User: The target is a transcription elongation factor GreA/GreB C-terminal domain-containing protein from Actinomycetes.

Target sequence: MRAEGDQEDWTRHRREVFEAKEQALQAAREAEHEKATAMIREAVARYQAAGIAPVALRARPYRGNGTIRTSLTGWYLKQDRSLAVDDQGRYYVMRVDGSLVARLRGATPEPGMAPLIVGRGARDGDTFRLEELLEMRLQDPVTA

Starting nanobody, numbered sequentially: EVQLVESGGGLVQAGGSLRLSCVASGIIPDDDRMAWYRQPPGNERDWVATIENNIQVYADSVKGRFTVSRDNAKNTLYLQMNSLEPEDTATYYCWDSKNKIWGQGTLVTVSS

In silico complex, binder last:
């Protein structure tokens, strides 16, 4: 009985430590998203003040060629049009499933978690600080 | 293989100026994105400035005080730092995106 209770106490303690670490990691991700979203909103306000009009955003399929209509209007962040933001500060990876229905009728990606470092783990030339990328688009917008 | 070597760091009084240089030992395409970062003592590396083609962009904290430039004939990236503040104290690193390489860093200390 006592030895069994001691093992359960140690197991519960270990579980509590793991859960606390997971909660801390999630909180850090949420804080990063909030900070990045605020930066995007500020940048979008500056785009609008500078007369940089939003465009109809198109996505690329995961497989195959071409582009797919979306219901989104906003600003591309990268020259390859793989990332975009909207006027609410939402962040999008401009990729959708390229089904036949999507190619004919369109498809819209869901907004994602906005990062402070864009393209982490990507190949050469794709990694940016979010602040850097937003400033580059103010000076060199991606046009329709 | 390309290597980057920073120089020009040192001790300077607040309000002073320094010019940092980053010399590349190999070929860096003229349109490559190059950047300066800095790491204040005990802190993470922060973005300072980027040059790509004819476009220069700056972090808000250095805008108007720092100028990034590039001399392709000398294979050198520069950072002109004016109106230096104690908060600019850091090790400054050169970054080249095509080759994904950092320099060794050069220490800048701004005393009040």
């Amino acid at each position: 009985m006592r030895a069994e209770g001691d093992q359960e106490d140690w197991t519960r303690h270990r579980r509590e430590v793991f859960e606390a670490k997971e909660q801390a990691l999630q909180a850090a991700r949420e804080a990063e998203h909030e900070k990045a979203t605020a930066m995007i909103r500020e940048a979008v306000a500056r785009y609008q003040a500078a007369g940089i009009a939003p465009v109809a955003l198109r996505a690329r399929p995961y497989r195959g060629n071409g582009t797919i209509r979306t219901s989104l209007t906003g600003w591309y962040l990268k020259q390859d049009r793989s990332l975009a933001v909207d006027d609410q500060g939402r962040y999008y990876v401009m990729r959708v499933d390229g089904s036949l229905v999507a190619r004919l009728r369109g498809a819209t990606p869901e907004p994602g978690m906005a990062p402070l470092i864009v393209g982490r783990g990507a190949r050469d030339g794709d990694t940016f600080r979010l602040e850097e990328l937003l400033e580059m688009r103010l000076q060199d917008p991606v046009t329709a | 293989e390309v290597q980057l070597v920073e120089s020009g760091g040192g001790l300077v009084q607040a309000g002073g100026s320094l010019r940092l240089s980053c010399v590349a030992s190999g070929i860096i395409p003229d349109d490559d994105r190059m950047a300066w970062y800095r790491q204040p003592p005990g802190n993470e590396r922060d973005w300072v400035a980027t040059i790509e083609n004819n476009i220069q962009v700056y972090a808000d904290s250095v805008k108007g005080r720092f100028t990034v430039s590039r001399d392709n004939a000398k294979n050198t990236l520069y950072l002109q730092m004016n109106s230096l503040e104690p908060e600019d104290t850091a090790t400054y690193y050169c970054w080249d995106s095509k080759n994904k390489i950092w320099g060794q860093g050069t220490l800048v200390t701004v005393s009040s």

All structures and binding effects here are predicted rather than measured.

What does T50M+K98W do to the nanobody?

Expert: T50, in CDR2, hydrogen-bonds to and rests against target E132, while K98 in CDR3 has no lasting contact. Predicted affinity decreases sharply, and no reliable binding pose emerges. Methionine cannot replace the threonine hydroxyl, a plausible cause, though the new tryptophan may contribute. The starting design remains the incumbent.

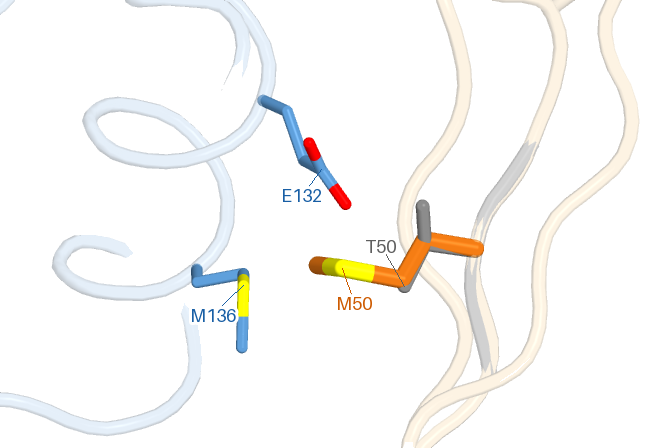
T50M, overlaid on the earlier pose, near target E132 and M136, with the old side chain gray, the new one orange and target residues blue. Here and below, any dashes link polar atoms that lie close in one sampled model; only those that persist from model to model count as bonds in the text.

User: What about R33L+T50V+N99W?

Expert: R33, in CDR1, forms a salt bridge with target E132, hydrogen-bonds to the T127 backbone and lies against F128 and M136. T50 also bonds to E132, and N99 has no persistent partner. The combination is computed to be strongly unfavorable, with no dependable pose. Leucine and valine remove the polar groups that hold E132, which probably matters, although no mutation is isolated.

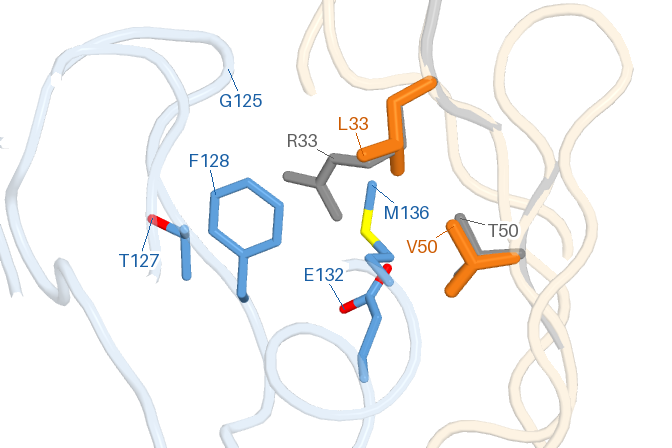
R33L and T50V, overlaid on the earlier pose, near target T127, F128, E132 and M136.

User: How does T50R+A59T fare?

Expert: T50 supplies its hydrogen bond to target E132, and A59 in CDR2 only grazes E131. The pair is expected to reduce affinity greatly, and the binder's placement becomes uncertain. Arginine could complement glutamate in charge but may be too long for a site that fits threonine. A59T could also be responsible.

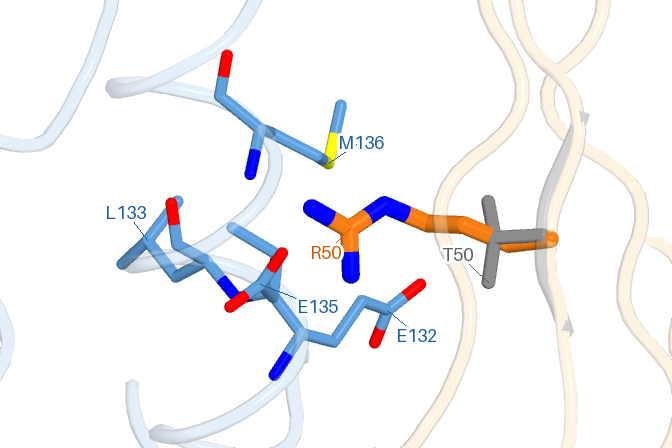
T50R, overlaid on the earlier pose, near target E132, L133, E135 and M136.

User: What happens with I55T+K100N?

Expert: I55, in CDR2, leans on target D140, and K100 in CDR3 brushes R123, D124 and G125. Predicted affinity increases, making this the incumbent. T55 only skims target Q139 and D140, but N100 settles against D124, and binder R33 gains a hydrogen bond to the G125 backbone. The shorter, neutral asparagine may fit this target loop better, though this trial cannot separate the mutations.

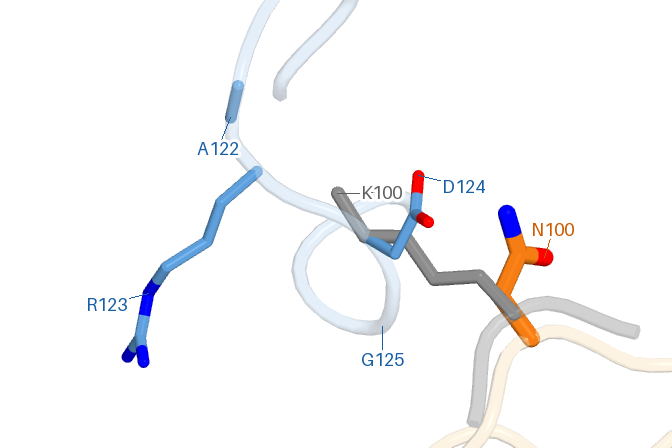
K100N beside target A122, R123, D124 and G125.

User: And Q56Y+V57T+S97D?

Expert: In CDR2, Q56 lightly touches target Q139, while V57 nestles against E135, M136 and Q139. S97, in CDR3, grazes target D124 and G125. These mutations are computed to be highly unfavorable, leaving no credible pose. Threonine makes a nonpolar contact more polar, and aspartate brings negative charge to an acidic loop. Either could hurt, as could the tyrosine.

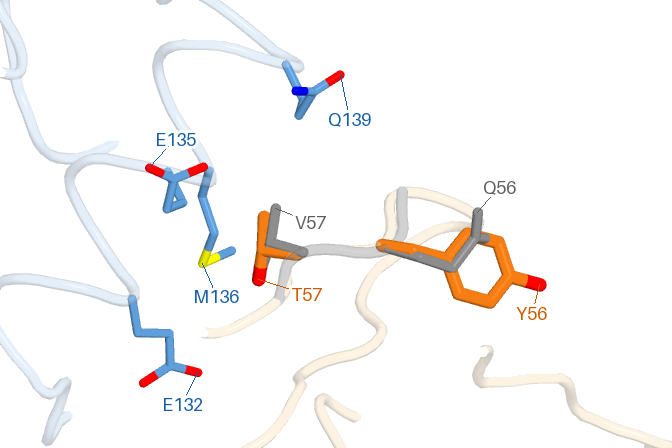
V57T and Q56Y, overlaid on the earlier pose, near target E135, M136 and Q139.

User: What does N100K do alone?

Expert: N100 sits against target D124. Restoring lysine is expected to reduce affinity, so asparagine stays. K100 makes only glancing contact with target D124, G125 and D126, while binder R33 gains a salt bridge to D126 but loses its bond to the G125 backbone. This isolates a preference for asparagine and suggests that fit matters more here than opposite charge.

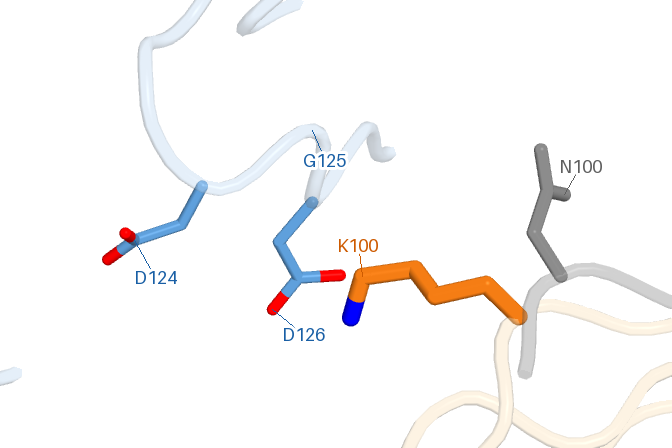
N100K beside target D124, G125 and D126.

User: How about Y58F+S97R?

Expert: Y58, in CDR2, has slight contact with target E135, as S97 does with D124 and G125. Predicted affinity decreases steeply, and the pose is no longer trustworthy. Arginine may crowd the target loop despite its complementary charge, but the lost tyrosine hydroxyl could also matter.

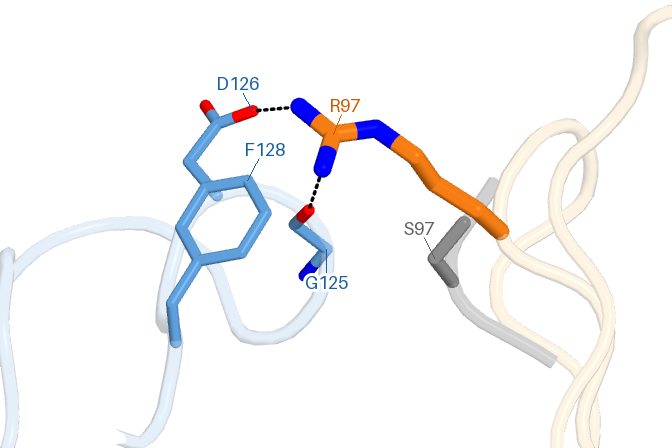
S97R near target G125, D126 and F128.

User: What is the effect of E52K?

Expert: E52, in CDR2, just reaches target M136. The mutation is computed to be favorable and joins the incumbent. K52 has no stable target contact, so direct contacts do not explain the gain. One possibility is longer-range electrostatics, since this face of the target is rich in acidic residues.

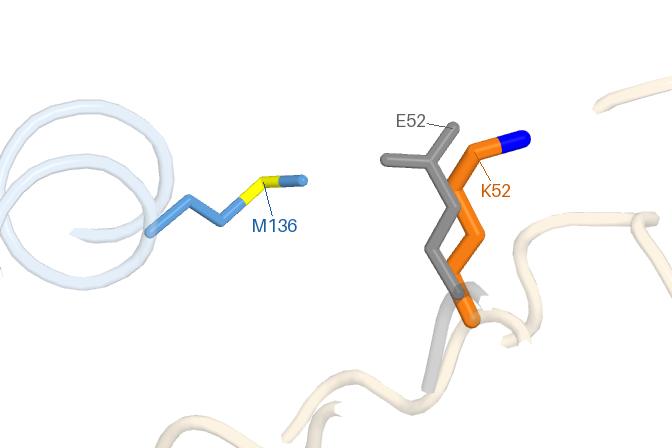
E52K near target M136.

User: What comes of T55I+Q56T+K98A?

Expert: T55 and Q56 each skim target Q139, and K98 has no regular partner. Together the mutations are expected to enhance affinity, and all are carried forward. I55 now presses against target Q139 and D140, T56 still grazes Q139, and A98 stays clear. Binder W95 also gains contact with target G125. Isoleucine's larger nonpolar surface may help, but its share is not isolated.

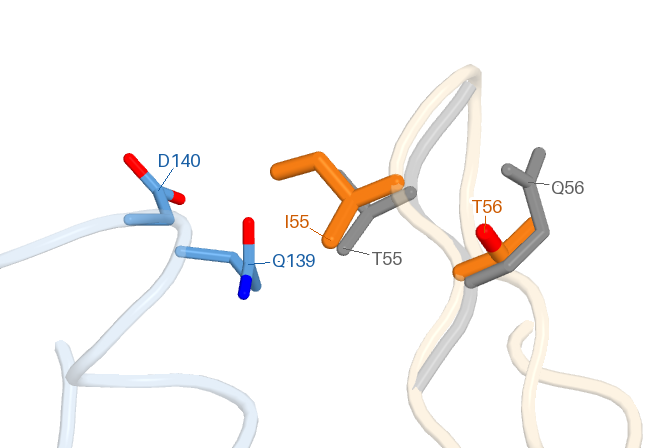
T55I and Q56T beside target Q139 and D140.

User: What about R33K?

Expert: R33 hydrogen-bonds to the backbone of target G125 and T127, lies against F128 and M136, and pairs with E132. With lysine, predicted affinity decreases greatly and no convincing pose remains. Positive charge alone seems insufficient: arginine's broad, flat guanidinium group can donate hydrogen bonds in a geometry lysine cannot match.

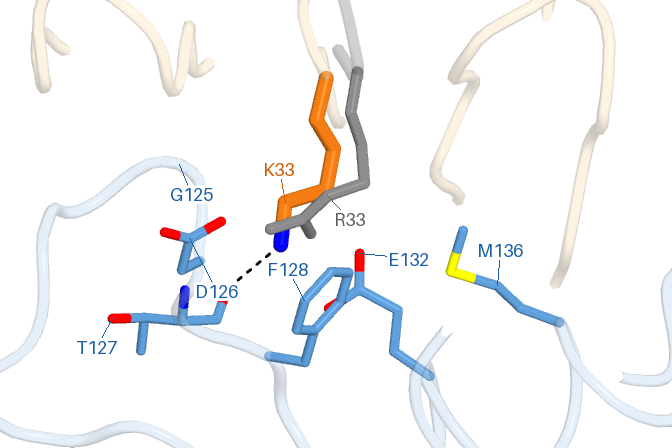
R33K near target G125, T127, F128, E132 and M136.

User: How does K52L+N100K compare with the incumbent?

Expert: K52 has no consistent target contact, while N100 rests on target D124. The pair is computed to be very unfavorable, without a reliable pose. N100K already carries a penalty alone, and losing the positive charge at binder position 52 may add to it.

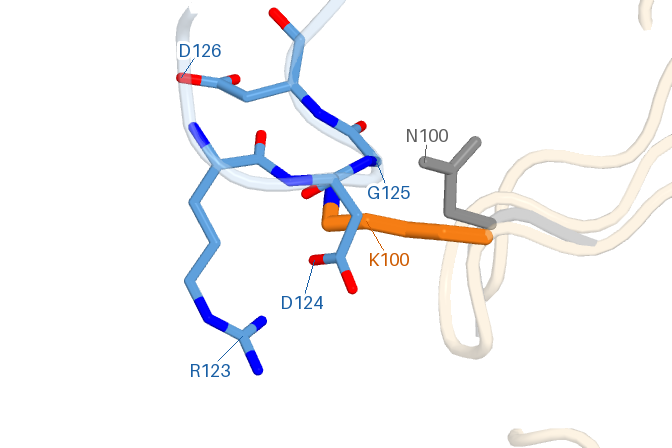
N100K, overlaid on the earlier pose, near target D124, G125 and D126.

User: And V57T+S97L?

Expert: V57 fits against target E135, M136 and Q139, and S97 brushes D124 and G125. This is expected to reduce affinity substantially, leaving the pose unresolved. Threonine's hydroxyl may suit the methionine contact poorly, or leucine may be too bulky beside the loop. Both V57T trials also replace S97, so the causes remain entangled.

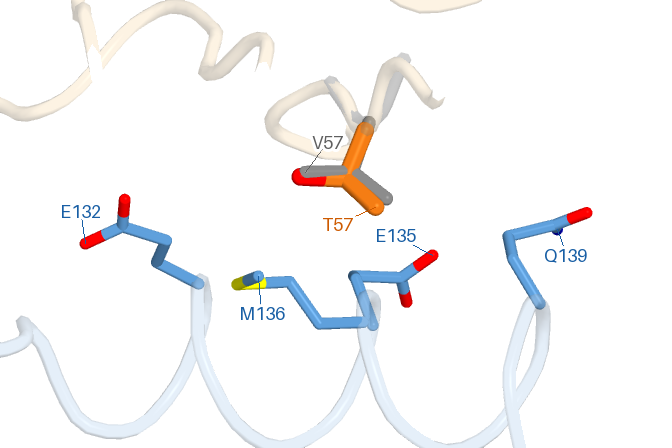
V57T, overlaid on the earlier pose, near target E135, M136 and Q139.

User: What happens with I55A+S97Q?

Expert: I55 lies against target Q139 and D140, and S97 is at the edge of D124 and G125. Predicted affinity decreases markedly, with no secure placement. Alanine offers less contact surface, and glutamine, like every replacement tried for S97, is larger than serine. Crowding there is plausible but never tested alone.

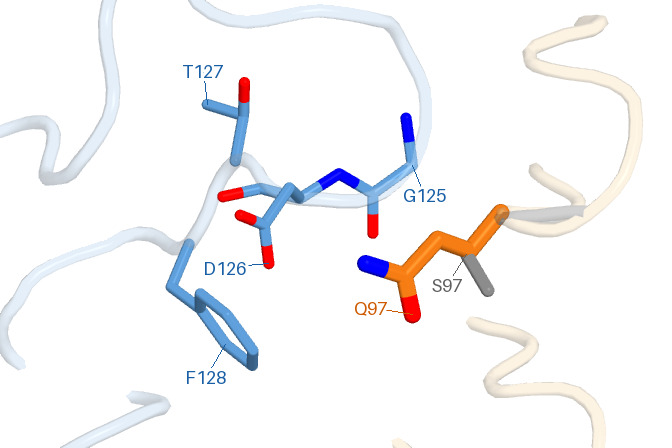
S97Q, overlaid on the earlier pose, near target G125, D126, T127 and F128.

User: What does R33A+Y58G do?

Expert: R33 links the target's G125 to F128 loop with helical E132 and M136, while Y58 grazes E135. The change is computed to be strongly unfavorable and yields no dependable pose. Alanine cannot make arginine's polar bonds, and glycine may also loosen CDR2.

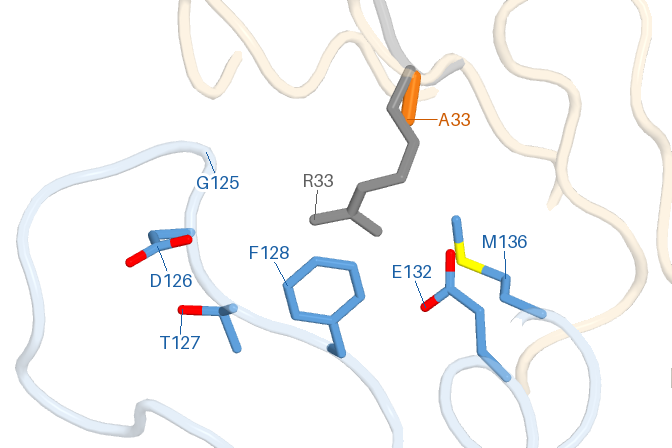
R33A, overlaid on the earlier pose, near target G125, T127, F128, E132 and M136.

User: How about R33Y?

Expert: R33 holds target E132 and the backbone of G125 and T127 while touching F128 and M136. Tyrosine is expected to reduce affinity severely, and no credible pose is found. Its ring offers packing surface but cannot form the salt bridge. As with lysine, this suggests the site needs arginine's charge and shape together.

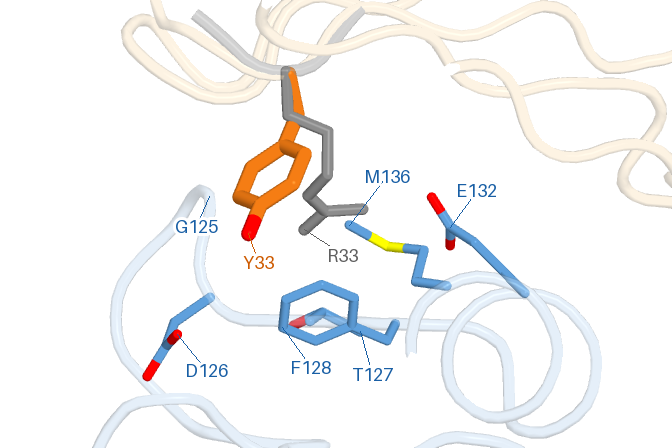
R33Y, overlaid on the earlier pose, near target G125, T127, F128, E132 and M136.

User: Which design is best overall, and what does this target want?

Expert: The best carries E52K+Q56T+K98A+K100N, with position 55 back to isoleucine. Its predicted affinity is far higher than the starting design's, and the modelled interface is moderately confident.

Final sequence: EVQLVESGGGLVQAGGSLRLSCVASGIIPDDDRMAWYRQPPGNERDWVATIKNNITVYADSVKGRFTVSRDNAKNTLYLQMNSLEPEDTATYYCWDSANNIWGQGTLVTVSS

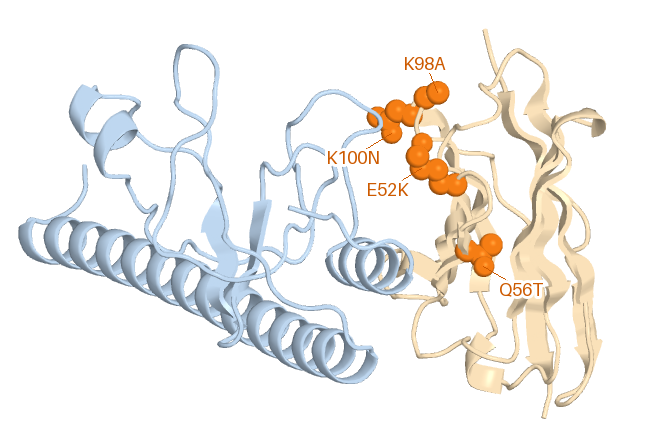
The final complex, with the target pale blue, the binder pale orange and side chains that differ from the start as orange spheres.

The predictions favor arginine at binder position 33, bridging the target's loop backbone and E132, and asparagine over lysine at 100, against target D124. They also favor lysine over glutamate at 52. With less certainty, because the mutations come in groups, they favor a small hydroxyl side chain at 50 for target E132, branched nonpolar residues at 55 and 57 along the target's E135 to D140 stretch, and a small serine at 97.

The framework contributes too, although no trial varies it. Binder Y37, R45 and W47 meet target R129, and W47 extends over E131, E132 and E135. Binder D60 and K63 form salt bridges with target R46 and E135, respectively.

The predictions argue against replacing binder R33, even with lysine, and more tentatively against losing the T50 hydroxyl, making V57 polar or enlarging S97. Adding positive charge beside this acidic surface is not enough unless the side chain also fits.